The target was a DUF1877 domain-containing protein from Actinomycetes, possibly just one domain of the full protein. Its site combined acidic helical surfaces, an aromatic patch, and neighbouring strands and loops, and the design facing it was an 88-residue minibinder.

Target sequence: MSVITTYVRLRPDELAELRGLLVESPAEALEYADDLRMDDRGMDSGKAWDGLRHLLAKLAPPVDVISGGEPLTAGAWSADAPRLLTAEQVTAAAHFLSGTPFTSLARHYDPAELTLANVYPEAIWDEDWALEYLEDSYGNLVALFQAAAAGNEPIILWKS

Starting binder: KKLKEKKKIKKFLEERKPDLKKPGMGEKFLEKVLSNPGITEEVKKMAKDLIENGEIEINEEDEEDEDDDEEIARLEAAKPHLRDILPF

Predicted starting complex, target first:
């Protein structure tokens, strides 16, 4: 079973709208989030999420941008319930990420360790392209958090 | 609703374009897509367009009619199939 992580930044009024939709219909809430994503307000980390989580954890980040935040609702709208990073958490994360070049993550990149720790996806850590894949996804993640912080916006994230 | 699902699939594929351009990746991906019976011919064409031409074109004028529920369901199911095929 494949798992990807999706992120969307949104304004406080859009978050309020989403919360209302979640009470009435998780399917409509997901559609609303998809619409925002289609409007260049999101990013798809693909299967890079667990590798990035593993490497970032070694750097003592102030916020876990992969698995952190709080559940937005008790019920899942896809594989899992969406999680909320508040505007304050996003700002703290963006400051950390902006000061943390990928080379800081790459120093901890060890395919054997990732494999032994069962970091998802298990099959890629022997591949020559895996590190560059993490680097590209990290760049996109940093850009999203920077844009959100600039607008004082929360971010929602979910696995699907 | 049909057009909206096509646009979601296009975005999903385009986000993976840099990884698909790595040596050997596009060819392996396209082979698996074209041989997958769970993927519609339209999605197969999108994948082929991306790998061979670097671009995917969707005709937005096709959203005029109410679509077959089965066709929409097959489009919705295409993304999980694509996720399983892709290592990223």
């Amino acid at each position: 079973m494949s798992v990807i992580t999706t992120y969307v930044r949104l304004r406080p009024d859009e978050l309020a709208e989403l919360r209302g939709l979640l009470v009435e219909s998780p399917a409509e809430a997901l559609e609303y989030a998809d619409d925002l994503r289609m409007d260049d307000r999101g990013m798809d980390s693909g299967k890079a999420w667990d590798g990035l989580r593993h490497l970032l954890a070694k750097l003592a980040p102030p916020v876990d941008v992969i698995s952190g935040g709080e559940p937005l609702t008790a019920g899942a709208w896809s594989a899992d319930a969406p999680r909320l990073l508040t505007a304050e958490q996003v700002t703290a994360a963006a400051h950390f990420l902006s000061g943390t070049p990928f080379t800081s993550l790459a120093r901890h990149y060890d395919p054997a360790e990732l494999t032994l720790a069962n970091v998802y996806p298990e099959a890629i850590w022997d591949e020559d392209w895996a590190l560059e894949y993490l680097e590209d996804s990290y760049g996109n993640l940093v850009a999203l958090f920077q844009a959100a912080a600039a607008g004082n916006e929360p971010i929602i994230l979910w696995k699907s | 609703k049909k057009l909206k699902e096509k646009k979601k699939i296009k975005k999903f594929l385009e986000e993976r374009k840099p990884d698909l351009k790595k040596p050997g990746m596009g060819e392996k991906f396209l082979e698996k897509v074209l041989s997958n019976p769970g993927i519609t011919e339209e999605v197969k064409k999108m994948a082929k367009d991306l790998i061979e031409n670097g671009e995917i074109e969707i005709n937005e004028e096709d959203e005029e009619d109410e679509d077959d529920d089965e066709e929409i369901a097959r489009l919705e199911a295409a993304k999980p199939h694509l996720r399983d095929i892709l290592p990223f």

Nothing here was measured: the structures were computed, and each change in binding reflects how a structure prediction model rated that variant's interface.

At the start, the binder's first helix ran past target E31, D34, D35, R37, M38 and D44, while its C-terminal end met target S2, I4, K47, W129 and Y133. Each mutant was built from and compared with the best design so far, called the reference.

The first mutant had two substitutions in helix 1, F to K at position 12 and R to Q at position 16. F12 had only grazed target I4 and D44, while R16 had formed a salt bridge with D44. It came out far behind in the prediction, and the model could not place it reliably. Glutamine lacks the charge for that bridge, and phenylalanine may have supported the binder's fold, but the two effects could not be separated.

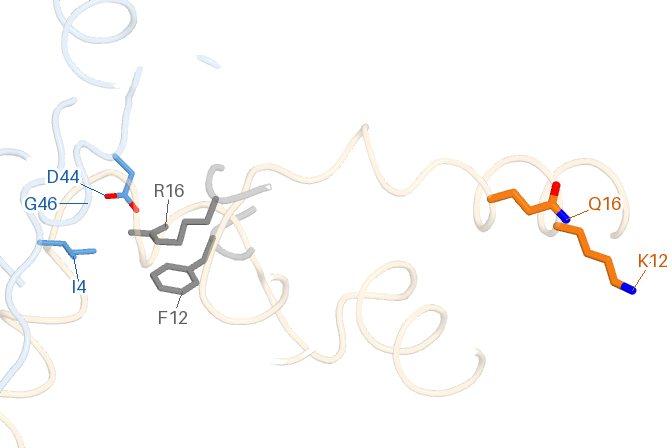
F to K at position 12 and R to Q at position 16, overlaid on the earlier pose near target I4, D44 and G46, with old side chains gray, new ones orange and target residues blue. These views use one predicted model apiece and draw its polar contacts as dashes; only those that persist from model to model count as bonds in the text.

Next came K to R at position 8 and R to K at position 83. K8 had paired with target E31 and D34; R83, in helix 5, had touched target I4 and hydrogen-bonded through its backbone to S2 and K47. The prediction put this pair ahead, making it the reference. R8 bridged to target D35 and lay against M38, while K83 kept the old contacts and added a hydrogen bond to the backbone of target S160. Both stayed positive, so reach and shape probably mattered, though neither could be credited alone.

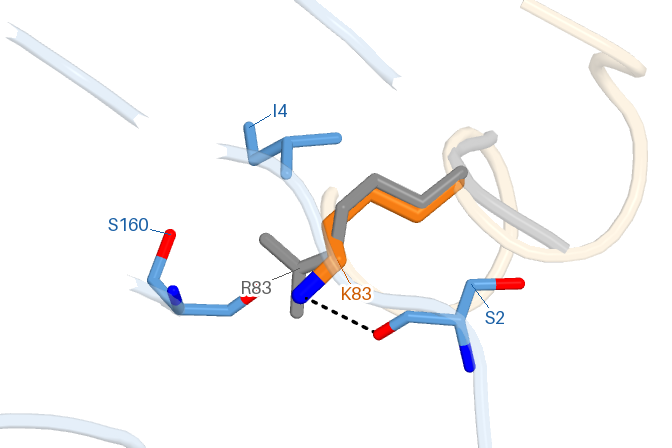
R to K at position 83, beside target S2, I4 and S160.

Near the C-terminus, D to Y at position 84 was combined with L to F at position 86. D84 had hydrogen-bonded to target S2, and L86 had held target K47 through its backbone. This mutant came out level in the prediction, so the reference stayed. Y84 merely brushed the target, and F86 kept the backbone bond, as many side chains could. Binder F88 lost its main-chain bond to K47 with no evident net cost.

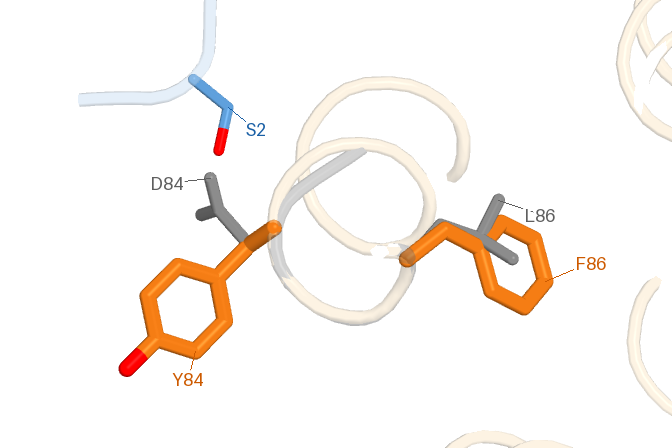
D to Y at position 84 and L to F at position 86, with target S2.

L to F at position 86 was then paired with F to Y at position 88. L86 had bonded to target K47, and the terminal F88 had rested on target W129 and Y133, with backbone hydrogen bonds to K47 and Y133. The result fell behind in the prediction. F86 kept its bond, and Y88 kept the aromatic contacts but lost the bond to K47. Since the previous mutant had tolerated both F86 and that loss, the added hydroxyl was the likelier problem.

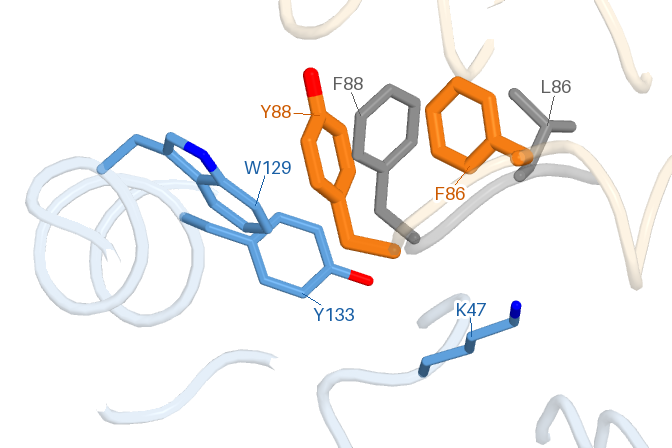
F to Y at position 88 and L to F at position 86, with target K47, W129 and Y133.

Another mutant took R to Y at position 8 and P to S at position 87. R8 had contacted target D35 and M38, and P87 had leaned on target W129. It landed far behind in the prediction, without a trustworthy binding mode. Serine offers neither proline's rigidity nor its nonpolar ring, and tyrosine removed a charge, so either could have contributed.

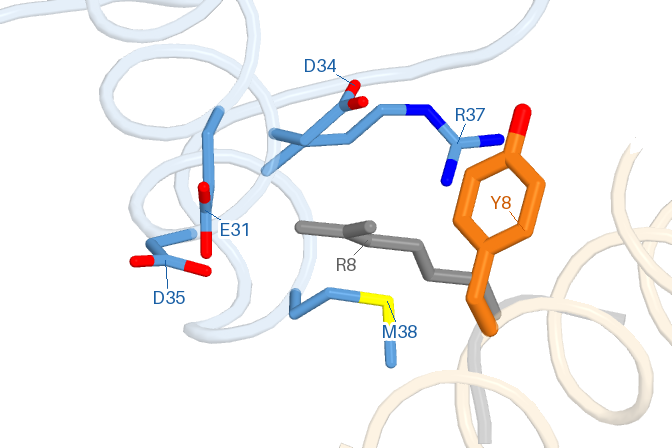
R to Y at position 8, overlaid on the earlier pose near target E31, D34, D35, R37 and M38.

K to Y at position 4 came with P to W at position 87. K4 had made salt bridges to target E31 and D35, while P87 had sat against target W129. In the prediction, this one trailed the reference. Y4 managed only a hydrogen bond to D35. W87 still touched W129, but binder K22 left that ring and F88 lost its bond to target K47. Weaker charge pairing or a crowded tail could have explained it.

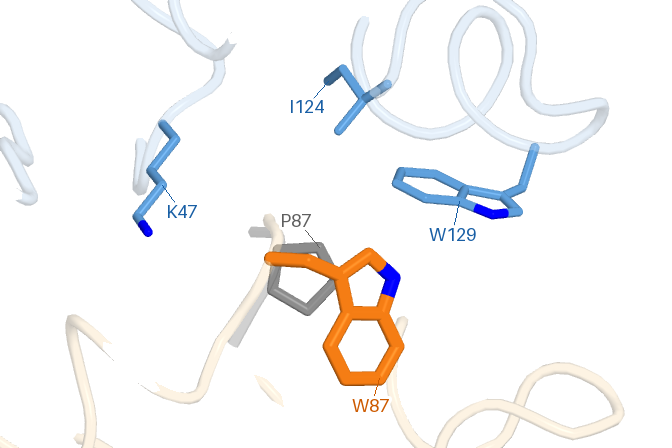
P to W at position 87, beside target K47, I124 and W129.

The following substitutions were K to E at position 4 and F to M at position 88. K4 had faced the target's acidic E31 and D35, and F88 its aromatic W129 and Y133. The mutant came out far behind in the prediction, and its placement was uncertain. Glutamate would be expected to repel those acids, while methionine gave up a flat ring; their shares were unknown.

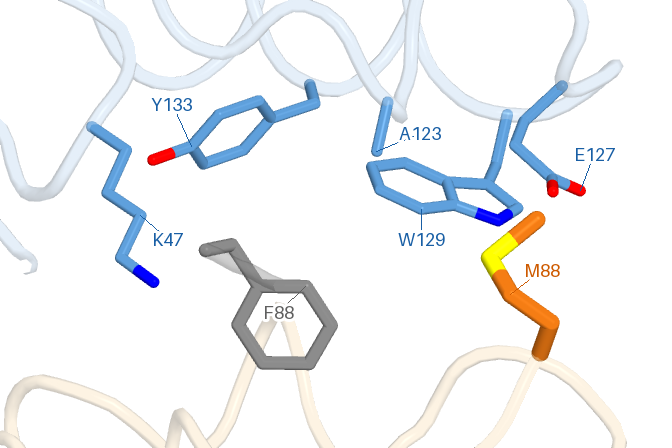
F to M at position 88, overlaid on the earlier pose near target K47, A123, E127, W129 and Y133.

F to R at position 12 was tried alongside the reversal K to R at position 83. F12 had made glancing contact with target I4 and D44, and K83 had bonded to target S2, K47 and S160. The prediction placed the pair behind. R12 gained salt bridges to target D34 and D44 and a hydrogen bond to T6, but sat near the like-charged R37. R83 lost the S160 hydrogen bond, and binder K4 and K11 let go of target E31 and R37, respectively. The new bridges apparently did not offset these changes.

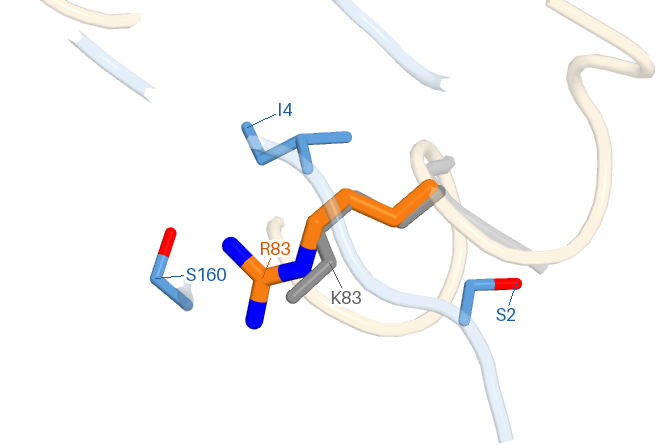
K to R at position 83, beside target S2, I4 and S160.

Then came K to S at position 1 and P to K at position 18, where neither old residue had touched the target consistently. This mutant moved ahead in the prediction and became the reference. S1 still made no lasting contact, whereas K18 formed a salt bridge with target D136. That pointed to position 18, where removing proline may also have steadied helix 1, although neither substitution was tested alone.

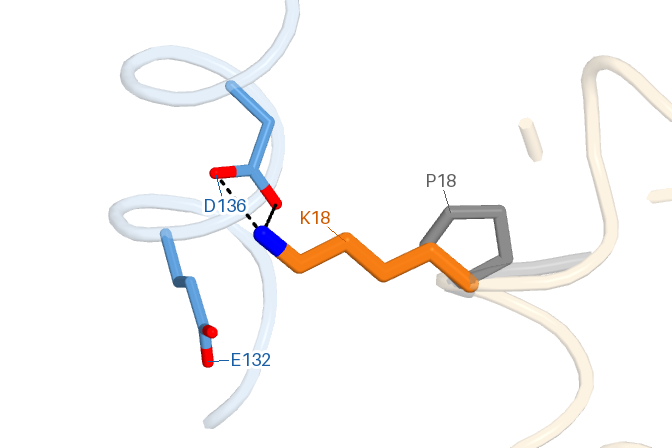
P to K at position 18, facing target E132 and D136.

A single substitution followed, F to D at position 88, replacing the ring that had lain against target W129 and Y133. It dropped far behind in the prediction, with no dependable docking arrangement. This isolated the importance of position 88: a small, charged side chain presumably could not cover the aromatic patch. A preference for a nonpolar ring also fitted the tyrosine and methionine mutants.

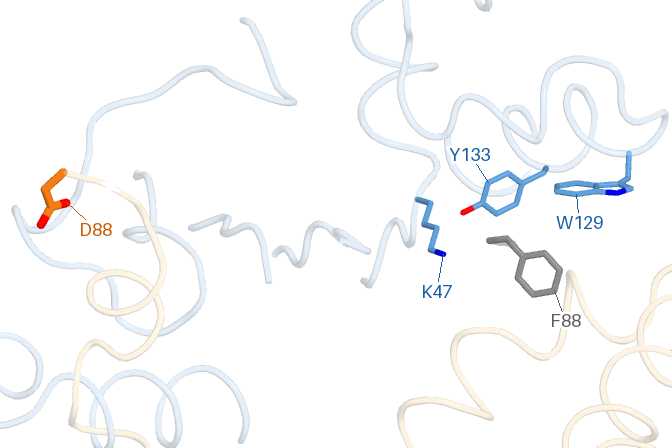
F to D at position 88, overlaid on the earlier pose near target K47, W129 and Y133.

K to L at position 11 changed a helix 1 residue that had rested against target R37 and M38. The prediction came out essentially even, and lysine was retained. Leucine touched the same residues, suggesting that lysine's hydrocarbon stem had provided the contact and its charge was dispensable.

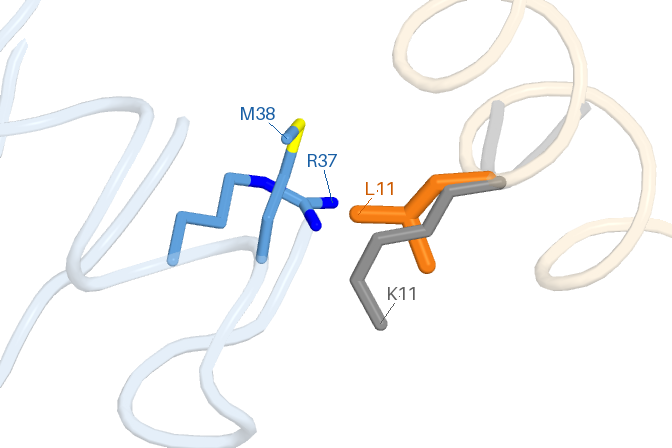
K to L at position 11, against target R37 and M38.

F to A at position 12 was combined with K to M at position 18. F12 had lightly touched target I4 and D44, and K18 had paired with target D136. This design finished far behind in the prediction. Neither new residue held a consistent target contact, though binder K22 picked up a bridge to D136. Losing the K18 charge may have hurt. Every mutant replacing F12 had also fallen behind, hinting at a structural role, but always with a second substitution present.

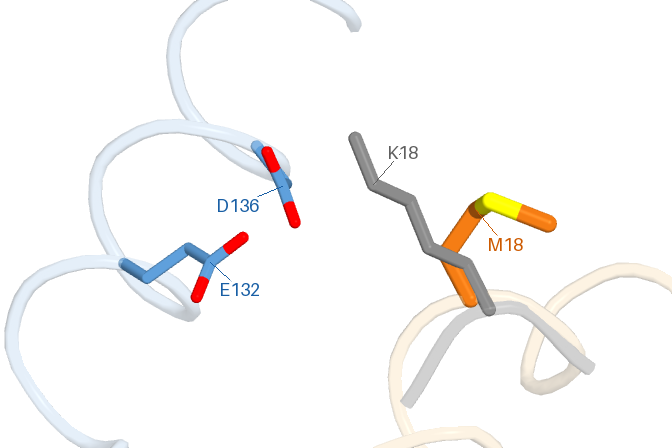
K to M at position 18, facing target E132 and D136.

R to Y at position 8 returned, now with D to E at position 19. R8 had engaged target D35 and M38; D19 had touched target Y133 while lying near the like-charged D136. The mutant ran about level in the prediction and was not kept. Y8 lay against target D34 and M38 and hydrogen-bonded to D35, while E19 preserved both the Y133 contact and the charge conflict. Tyrosine therefore seemed acceptable at position 8, shifting suspicion for the earlier large drop toward serine at 87, although the backgrounds differed.

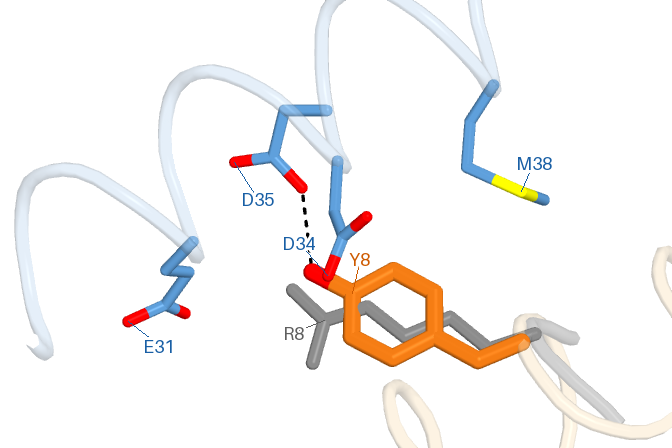
R to Y at position 8, among target E31, D34, D35 and M38.

D to Y at position 19 was made alone, at the aspartate that had sat by target Y133 and D136. It came out ahead in the prediction and took over as the reference. Y19 nestled against target W129, E132 and Y133, hydrogen-bonding to D136 and to the backbone of E132 and Y133. Binder K18 and K22 also gained bridges to E132. Tyrosine probably helped by replacing repulsion with a hydrogen bond and covering more aromatic surface, which glutamate had not done.

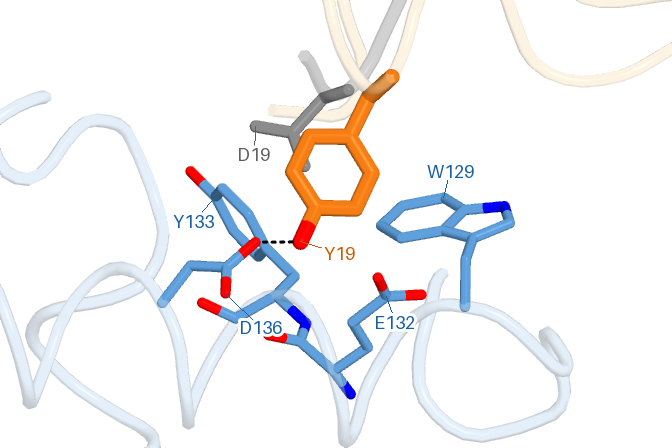
D to Y at position 19, among target W129, E132, Y133 and D136.

E to D at position 15 was paired with R to F at position 16. E15 had sat near the target's like-charged D44, and R16 had formed a salt bridge with it. The prediction left this mutant behind. D15 stayed near D44, F16 only skimmed target Y133, and binder Y19 and F88 lost hydrogen bonds to Y133. Removing the positive partner of D44 while keeping an acid nearby was a plausible cause, consistent with the earlier glutamine mutant.

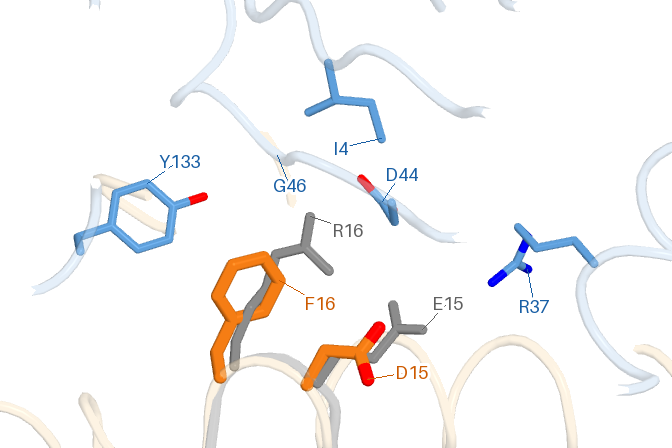
R to F at position 16 and E to D at position 15, with target I4, R37, D44, G46 and Y133.

The best design overall was thus the mutant that introduced Y19, which also carried S1, R8, K18 and K83. It came out far ahead of the start in the prediction, with a confidently modelled interface.

Final binder: SKLKEKKRIKKFLEERKKYLKKPGMGEKFLEKVLSNPGITEEVKKMAKDLIENGEIEINEEDEEDEDDDEEIARLEAAKPHLKDILPF

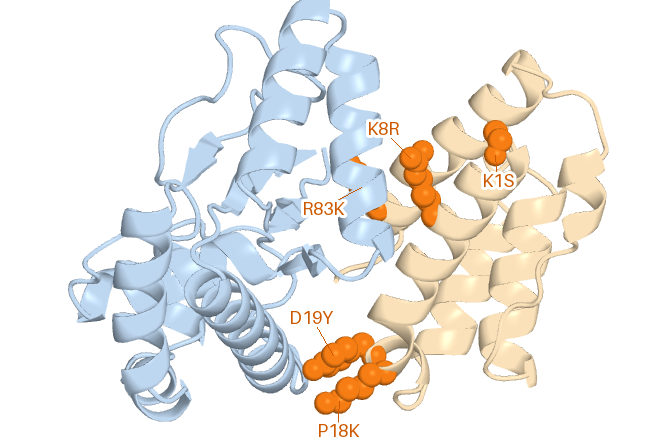
The final complex, with the target pale blue, the binder pale orange and side chains differing from the start as orange spheres.

Overall, the predictions favored covering target W129 and Y133 with rings: phenylalanine at binder position 88 and tyrosine at 19, the clearest single-substitution evidence, with proline retained at 87. On evidence from paired substitutions, they also favored positive side chains facing the target's acids: K4 and R8 toward E31, D34 and D35, R16 toward D44, and K18 toward E132 and D136. Lysine suited position 83, near target S2 and S160, while positions 8, 11, 84 and 86 appeared to allow some variation. The predictions argued against an acid at 19 or 88 and, less directly, against one at 4, against removing the charge at 16 or 18, and against replacing F12 merely because it made so little contact with the target.